# Side-chain edits in a nanobody directed at a bacterial aminotransferase

The starting design was a 126-residue nanobody modelled against a largely helical surface of a bacterial aspartate aminotransferase family protein. All structures and outcomes were computed rather than measured, with binding predicted from a model's scoring of the interface. Residues are numbered sequentially along each chain, not by an antibody scheme.

Target sequence: MELSRRFRALKLWLSLQYHGRRAFRAAIRRDLDHAVALALAVDVHPDLELLAPVTLSAVCFRHRAKDNAAILKRMAARGRVYLSNATIGGQFALRACFVNHRTADDDVEAIVPEVIAAAEDLNV

Starting design: QVQLVESGGGLVQAGGSLRLSCAVSGRISDIIIVGWFRQAPGKEREFVAGIHWRINITYVADSAKGRFTISRDNAKNSVYLQMDSLKPEDTALYYCAAPDLDFDPDGPYLLEYKYWGQGTQVTVSS

Modelled complex:
Amino acid sequence: MELSRRFRALKLWLSLQYHGRRAFRAAIRRDLDHAVALALAVDVHPDLELLAPVTLSAVCFRHRAKDNAAILKRMAARGRVYLSNATIGGQFALRACFVNHRTADDDVEAIVPEVIAAAEDLNV
Amino acid sequence: QVQLVESGGGLVQAGGSLRLSCAVSGRISDIIIVGWFRQAPGKEREFVAGIHWRINITYVADSAKGRFTISRDNAKNSVYLQMDSLKPEDTALYYCAAPDLDFDPDGPYLLEYKYWGQGTQVTVSS
């Protein structure tokens, strides 16, 4: 009887993973759009670089030449776009997170310009 | 499945212009970005420009900045590459491409282009 219960739980778990994964992808398509859009904007910008493979939950990147912790603090003071941080291979990274469907398209469009404007504000 | 068909290539003199078109068909709902790439004889394929299908974000490689403009017409399911001030160095086979949205959830990169057109030749004479 124990094996039978384990097989039912496994079948239910596989069914939930299939239906949950499909529904999850449909519900997060907008977040995928945002992550891909940002990743491309970073990838083609000469002053920026991606620091990790792009995932559903995070786009991690940095300014190649400026203090990224100072950039993040300056962006918060500017108030247009809010990023978090991460440590990737010992480097301070800027981190955008797209997992709760609250980001507007305009916010994604503003991320790279705001990073660059914040970096330009830093003369030190 | 997504299908991509390029058109608009040809022979043009240096300083001239061409407009390439990429017609997209199949599962249009699977399109997230469309990129233009080019490959000159004996060289590796290189990125030229890209456009997000919904969000107003475009990407142009440094070699093409100021000369090439990418745009889309979602009513016609088409992406365009306007190429101005063409140089002999722009001579290449031009492809449009799109990623596969059926990503392995454990996959390392969302920007892997899997669907490719057959290409359209652009030849710029001096």

In CDR1, Ile32 and Ile33 covered a hydrophobic strip formed by target Leu32, Val36 and Leu40. In CDR2, His52 and Tyr59 hydrogen-bonded to the target backbone, Arg54 formed salt bridges with target Asp33 and Asp105, and Ile55 and Ile57 packed alongside. Framework Phe47 met target Val44, and Pro108 of CDR3 rested on target Pro53. Each trial was made from, and compared with, the best design so far, called the working design.

## 1. Positions 99 and 110

The first trial put leucine in place of Pro99, which had no steady contact, and arginine in place of Leu110, which grazed target Val54. The variant ranked higher and became the working design. The pose shifted: Arg110 lay against target Asp43, Leu99 brushed target Val36, and Arg54 lost its salt bridge to target Asp105. A cation plausibly suited the acidic site, although neither edit was tested alone.

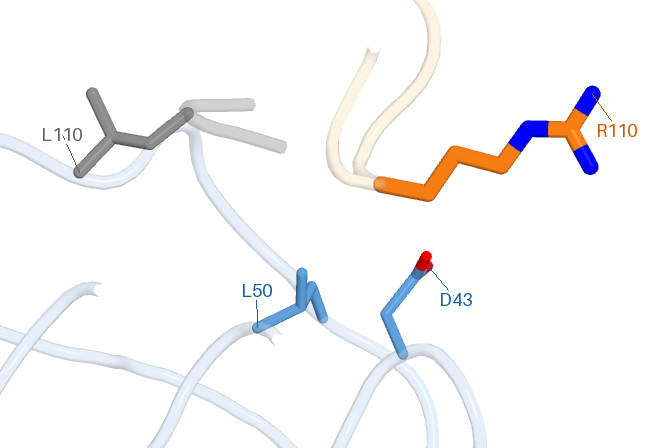
Arginine (orange) in place of Leu110 (gray) near target Asp43 and Leu50 (blue), with the old binder overlaid on the new pose. Only one of the repeated predictions is pictured each time, with dashes for its possible hydrogen bonds; the text counts only contacts that most of the models share.

## 2. Position 29

Aspartate was tried in place of binder Ser29, which now only skimmed target Arg29. Predicted affinity was essentially unchanged, and the edit was not kept. The aspartate made a backbone hydrogen bond to that arginine but no salt bridge, which may explain why the added charge brought little.

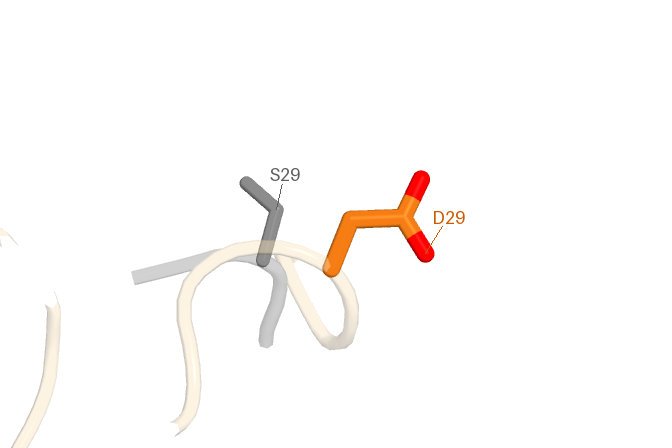
Aspartate in place of Ser29, with no target residue near enough to be drawn.

## 3. Positions 29, 55, 110 and 111

Isoleucine went in place of Ser29, and phenylalanine in place of Ile55, Arg110 and Leu111. The serine had grazed target Arg29, Ile55 had touched target Asp33 and Asp105, Arg110 target Asp43, and Leu111 target Ala39 and Leu40. This was a far poorer predicted binder and was discarded. No reliable pose emerged, so a mismatch between bulky rings and acidic surroundings remained only a conjecture.

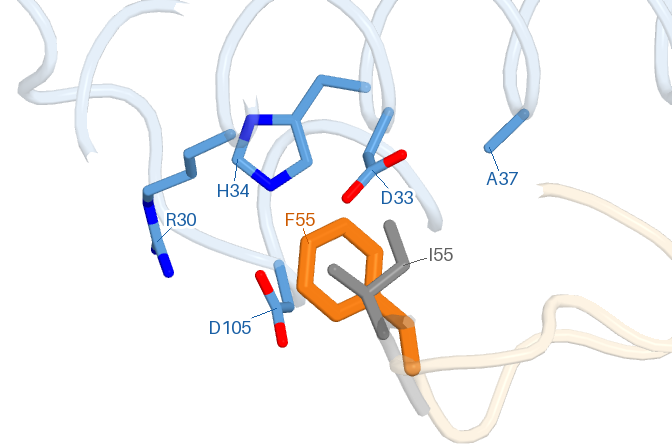
Phenylalanine in place of Ile55, with target Asp33, His34 and Asp105.

## 4. Position 101

Glutamate was introduced in place of Leu101, which lightly touched target Leu32. The predicted effect was positive, and the edit was carried forward. Glu101 formed a salt bridge with target Arg29. Exchanging a marginal hydrophobic contact for a charge pair probably accounted for the gain, despite Arg54 losing its packing against target Asp33.

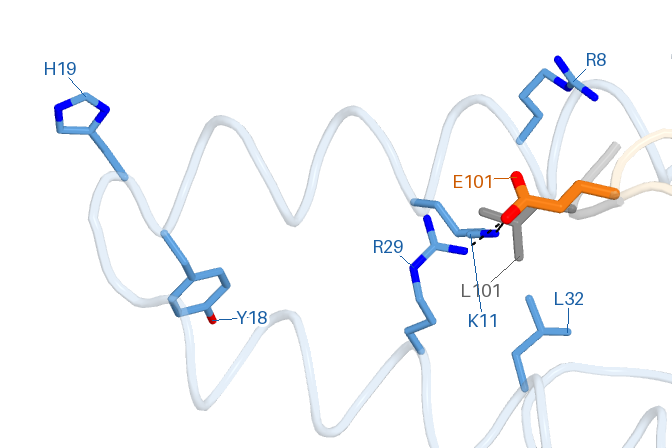
Glutamate in place of Leu101, among target residues including Arg29 and Leu32.

## 5. Positions 56 and 111

This trial put glycine in place of Asn56 and alanine in place of Leu111. The old residues made backbone hydrogen bonds to target Asp105 and Asp43, respectively, and the leucine also covered target Ala39 and Leu40. The variant was inferior by the score and was dropped. Neither small residue held a steady contact, suggesting that one or both edits had removed a useful anchor.

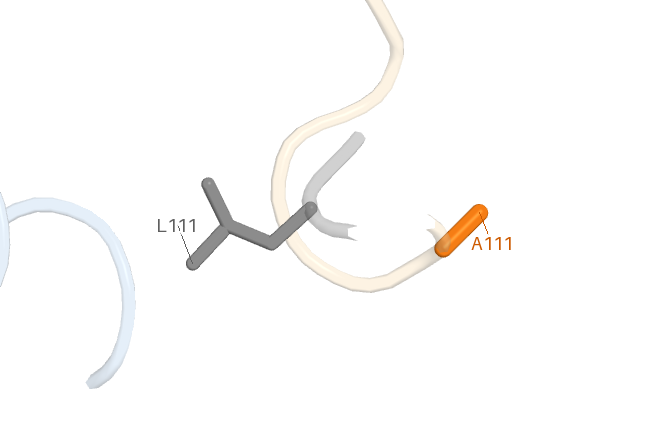
Alanine in place of Leu111, with the old binder overlaid on the new pose and no target residue within drawing range.

## 6. Positions 33, 57, 58 and 109

The edits were tyrosine in place of Ile33, asparagine in place of Ile57, isoleucine in place of Thr58 and tryptophan in place of Tyr109. Ile33 had packed against target Val36 and Leu40, and Ile57 against target Ala37, Asp105, Val108 and Glu109. Thr58 had brushed that glutamate, while Tyr109 lay along the target loop from Leu50 to Pro53. The variant ranked far lower and was rejected. It could not be placed with confidence; disturbing several packing sites at once was a possible cause.

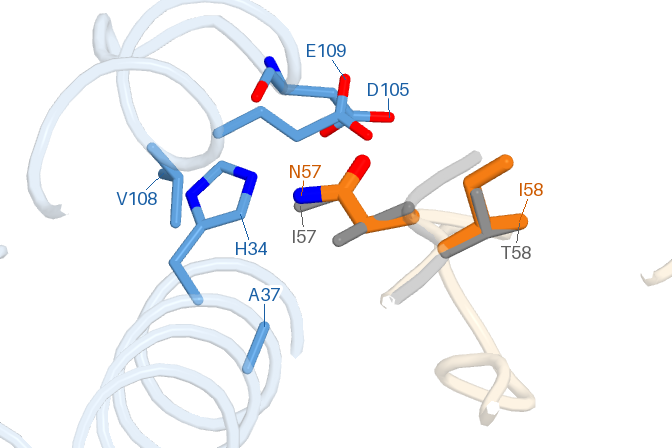
Asparagine in place of Ile57 and isoleucine in place of Thr58, overlaid on the earlier pose beside target Ala37, Val108 and Glu109.

## 7. Positions 59 and 110

Lysine was put in place of both Tyr59 and Arg110. The tyrosine had hydrogen-bonded to the backbone of target Ala37 and packed against target Ala37, Leu40 and Ala41; the arginine by now only grazed target Asp43. Predicted affinity was much lower, and the working design stood. In a different pose, Lys59 formed a salt bridge with target Asp43, while Lys110 had no stable partner. The new charge pair apparently did not compensate for disturbing the original fit.

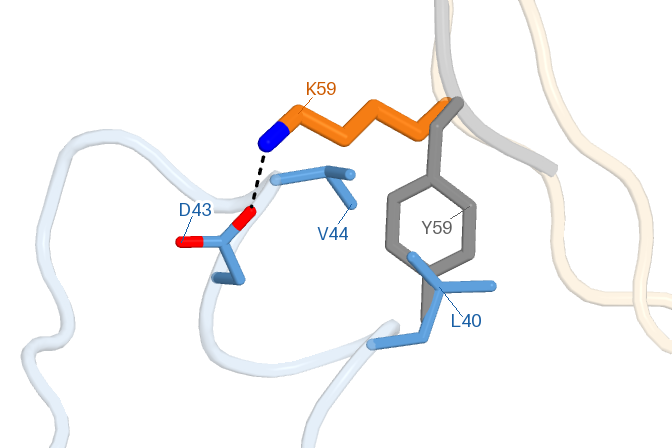
Lysine in place of Tyr59 near target Leu40, Asp43 and Val44, with the old binder overlaid on the new pose.

## 8. Position 99

Tyrosine was tested in place of Leu99, which just reached target Val36. The two designs ranked about equally, so leucine stayed. The ring packed more fully against the valine, suggesting that this position had room for bulk but gained little from it.

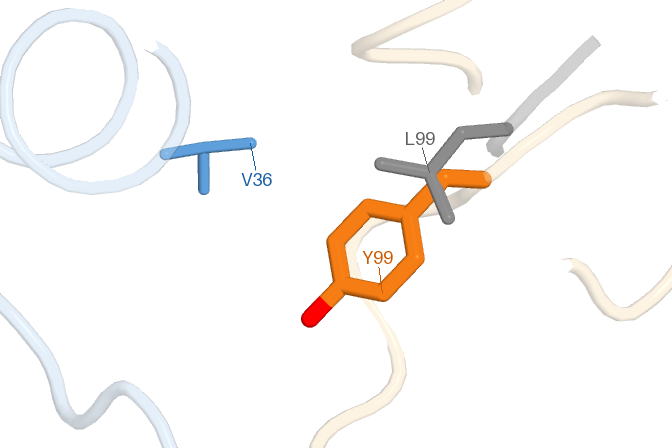
Tyrosine in place of Leu99, beside target Val36.

## 9. Positions 107 and 108

Serine went in place of Gly107 and asparagine in place of Pro108, neither of which steadily touched the target at this stage. The result was a better predicted binder, and both edits were retained. The new residues made no steady contact either. Elsewhere, Glu101 gained packing against target Leu32 and Arg110 against target Asp43, while Ile55 and Ile57 lost some of theirs. Direct contacts did not explain the gain, which may have reflected a change in CDR3 shape.

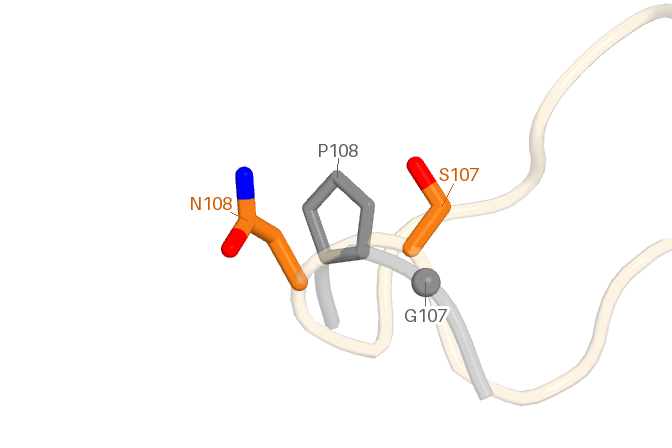
Serine in place of Gly107 and asparagine in place of Pro108, with no target residue close enough to show.

## 10. Positions 30, 33, 103 and 111

This trial combined lysine in place of Asp30, tyrosine in place of Phe103, and methionine in place of Ile33 and Leu111. Asp30 had formed a salt bridge with target Arg29, and Phe103 had packed against target Leu32, Val36 and Val54. Ile33 had touched target Val36 and Leu40, and Leu111 target Ala39 and Leu40. The predicted effect was negative, and none was kept. Both methionines still reached the target, but Lys30 and Tyr103 disengaged. Repulsion from the arginine and a hydroxyl on a nonpolar patch were both plausible costs.

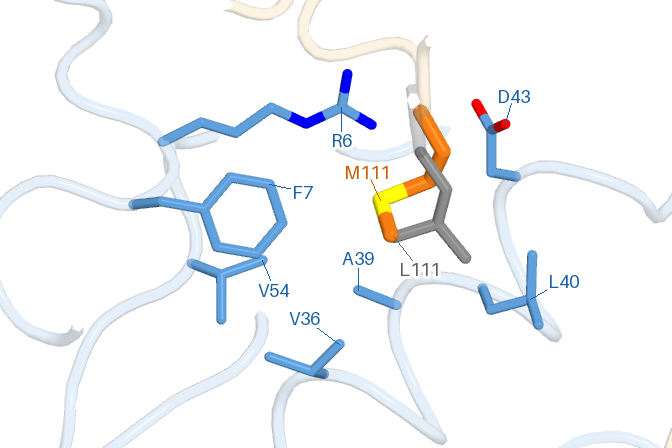
Methionine in place of Leu111, among target residues including Ala39, Leu40 and Asp43.

## 11. Positions 54 and 103

Tyrosine was tried in place of Arg54, which paired with target Asp33 but sat near the like-charged target Arg29. With it came tryptophan in place of Phe103, the ring against target Leu32, Val36 and Val54. The variant ranked lower and was set aside. Tyr54 still touched target Arg29 but could make no salt bridge, and Trp103 exchanged target Leu32 for Ala39. Either loss may have outweighed any relief of charge repulsion.

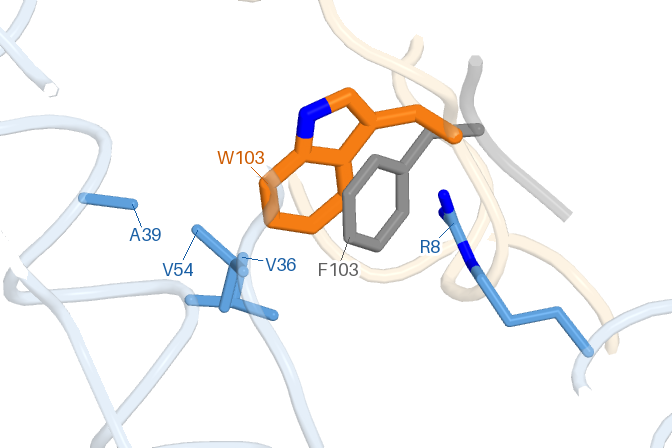
Tryptophan in place of Phe103 near target Val36, Ala39 and Val54, with the old binder overlaid on the new pose.

## 12. Positions 52 and 54

Arginine went in place of His52 and lysine in place of Arg54. Both old residues engaged target Asp33, the arginine through a salt bridge and the histidine through packing and a hydrogen bond to its backbone. His52 also touched target Ala37. The variant was greatly inferior by the score and was abandoned. No dependable pose was found. A long, charged side chain may have fitted poorly where histidine lay against the helix, but the edits were not separated.

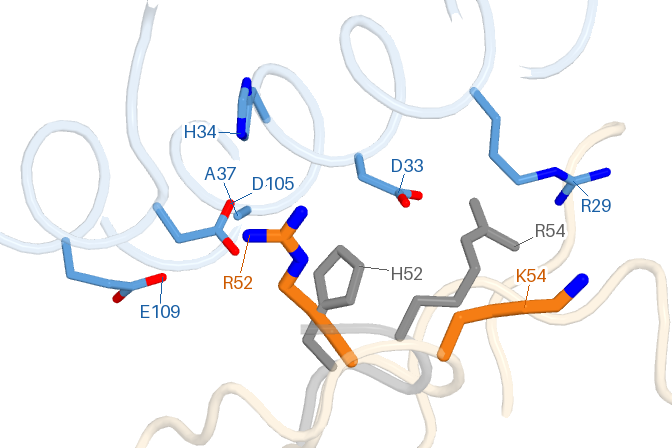
Arginine in place of His52 and lysine in place of Arg54, with target Arg29, Asp33 and Ala37.

## 13. Positions 103 and 109

The edits were alanine in place of Phe103, which covered target Leu32, Val36 and Val54, and valine in place of Tyr109, which spanned target Leu50 to Pro53. Predicted affinity was lower, and the pair was not adopted. Ala103 made no steady contact, whereas Val109 kept the loop contacts except target Pro53. Removal of the phenyl ring at 103 seemed the likelier cause.

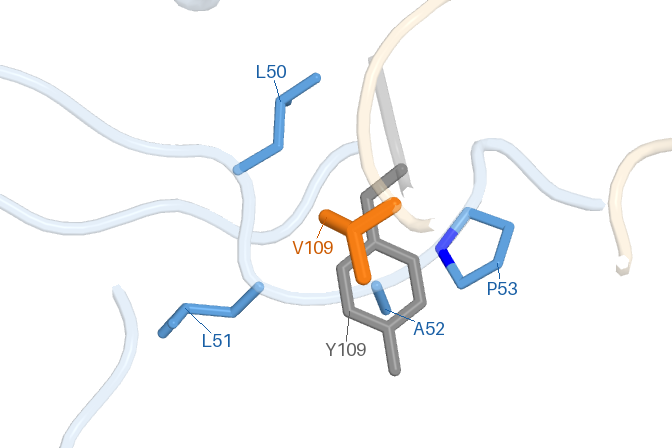
Valine in place of Tyr109, beside target Leu50, Leu51, Ala52 and Pro53.

## 14. Positions 33, 59, 105 and 109

Valine was put in place of Ile33 and Tyr109, and leucine in place of Tyr59 and Pro105. Ile33 had met target Val36 and Leu40, and Tyr59 target Ala37, Leu40 and Ala41. Pro105 had skimmed target Pro53 and Val54, and Tyr109 had covered target Leu50 to Pro53. The combination was superior by the score and became the working design.

Leu105 now packed against target Pro53, Val109 against target Leu50 and Leu51, and Leu59 against target Leu40 and Ala41. Val33 touched its partners only lightly, and the hydrogen bonds from positions 52 and 59 to the target backbone disappeared. Leu105 may have covered the proline that Val109 left exposed, although no single edit could be credited.

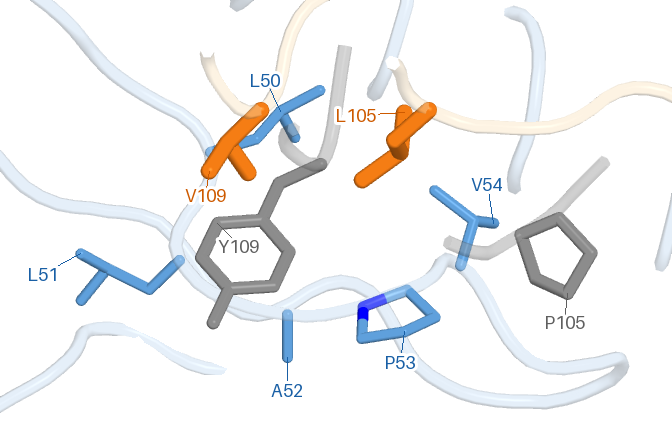
Valine in place of Tyr109 and leucine in place of Pro105, along target Leu50 to Val54.

## 15. Positions 106 and 114

Threonine was introduced in place of Asp106 and asparagine in place of Lys114, both of which lacked steady target contacts. The predicted effect was about neutral, and the working design was unchanged. The replacements also stayed off the target, which probably explained the tolerance, although some other CDR3 contacts were rearranged.

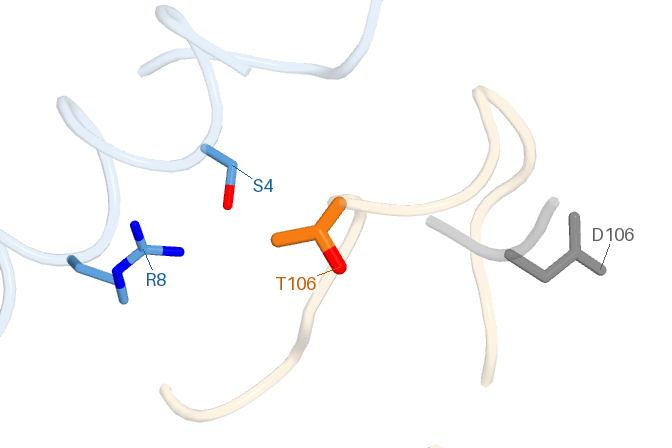
Threonine in place of Asp106, with target Ser4 and Arg8 and the old binder overlaid on the new pose.

## 16. Positions 59 and 106

Tyrosine was put back in place of Leu59, which rested on target Leu40 and Ala41, together with threonine in place of the non-contacting Asp106. The variant was a poorer predicted binder and was not retained. Tyr59 recovered its hydrogen bond to the backbone of target Ala37, and Thr106 again made no steady contact. Because threonine had been tolerated in trial 15, tyrosine was the more probable cause, though the contacts did not reveal why.

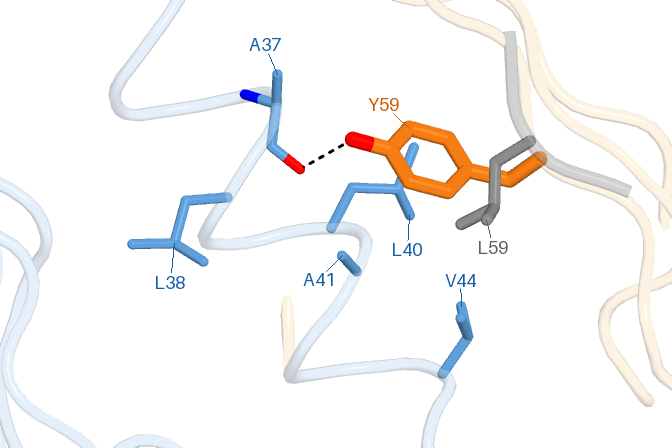
Tyrosine in place of Leu59, with target Ala37, Leu40 and Ala41.

## The final design and what the predictions favor

The best design came from trial 14. It ranked far higher than the start, and its interface was predicted with confidence. It carried Val33, Leu59, Leu99, Glu101, Leu105, Ser107, Asn108, Val109 and Arg110.

Final design: QVQLVESGGGLVQAGGSLRLSCAVSGRISDIIVVGWFRQAPGKEREFVAGIHWRINITLVADSAKGRFTISRDNAKNSVYLQMDSLKPEDTALYYCAALDEDFDLDSNVRLEYKYWGQGTQVTVSS

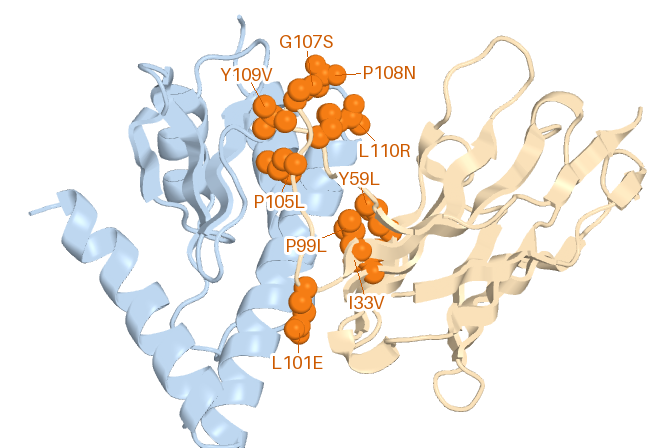
The final complex, with the target pale blue, the binder pale orange and side chains that differ from the start as orange spheres.

The predictions favored a nonpolar centre flanked by complementary charges. At the centre, binder Ile32, Phe47, Leu59, Phe103 and Leu111 covered the target helix around Leu32, Val36 and Leu40, while the aliphatic Leu105 and Val109 met the adjoining loop. His52, Ile55 and Ile57 packed around target Asp33, His34 and Ala37. At the edges, acidic residues at binder positions 30 and 101 paired with target Arg29, and arginines at 54 and 110 paired with target Asp33 and Asp43, respectively. Only the benefit of Glu101 was shown by an isolated edit.

The predictions disfavored variants with lysine at binder position 30 or 59, alanine at 103 or 111, a larger ring at 103, or replacements at 52, 54, 55 or 57, although each was tested alongside other edits. Extra bulk at 99 and an acid at 29 brought no clear predicted gain, so an added contact was not in itself a reason to prefer a design.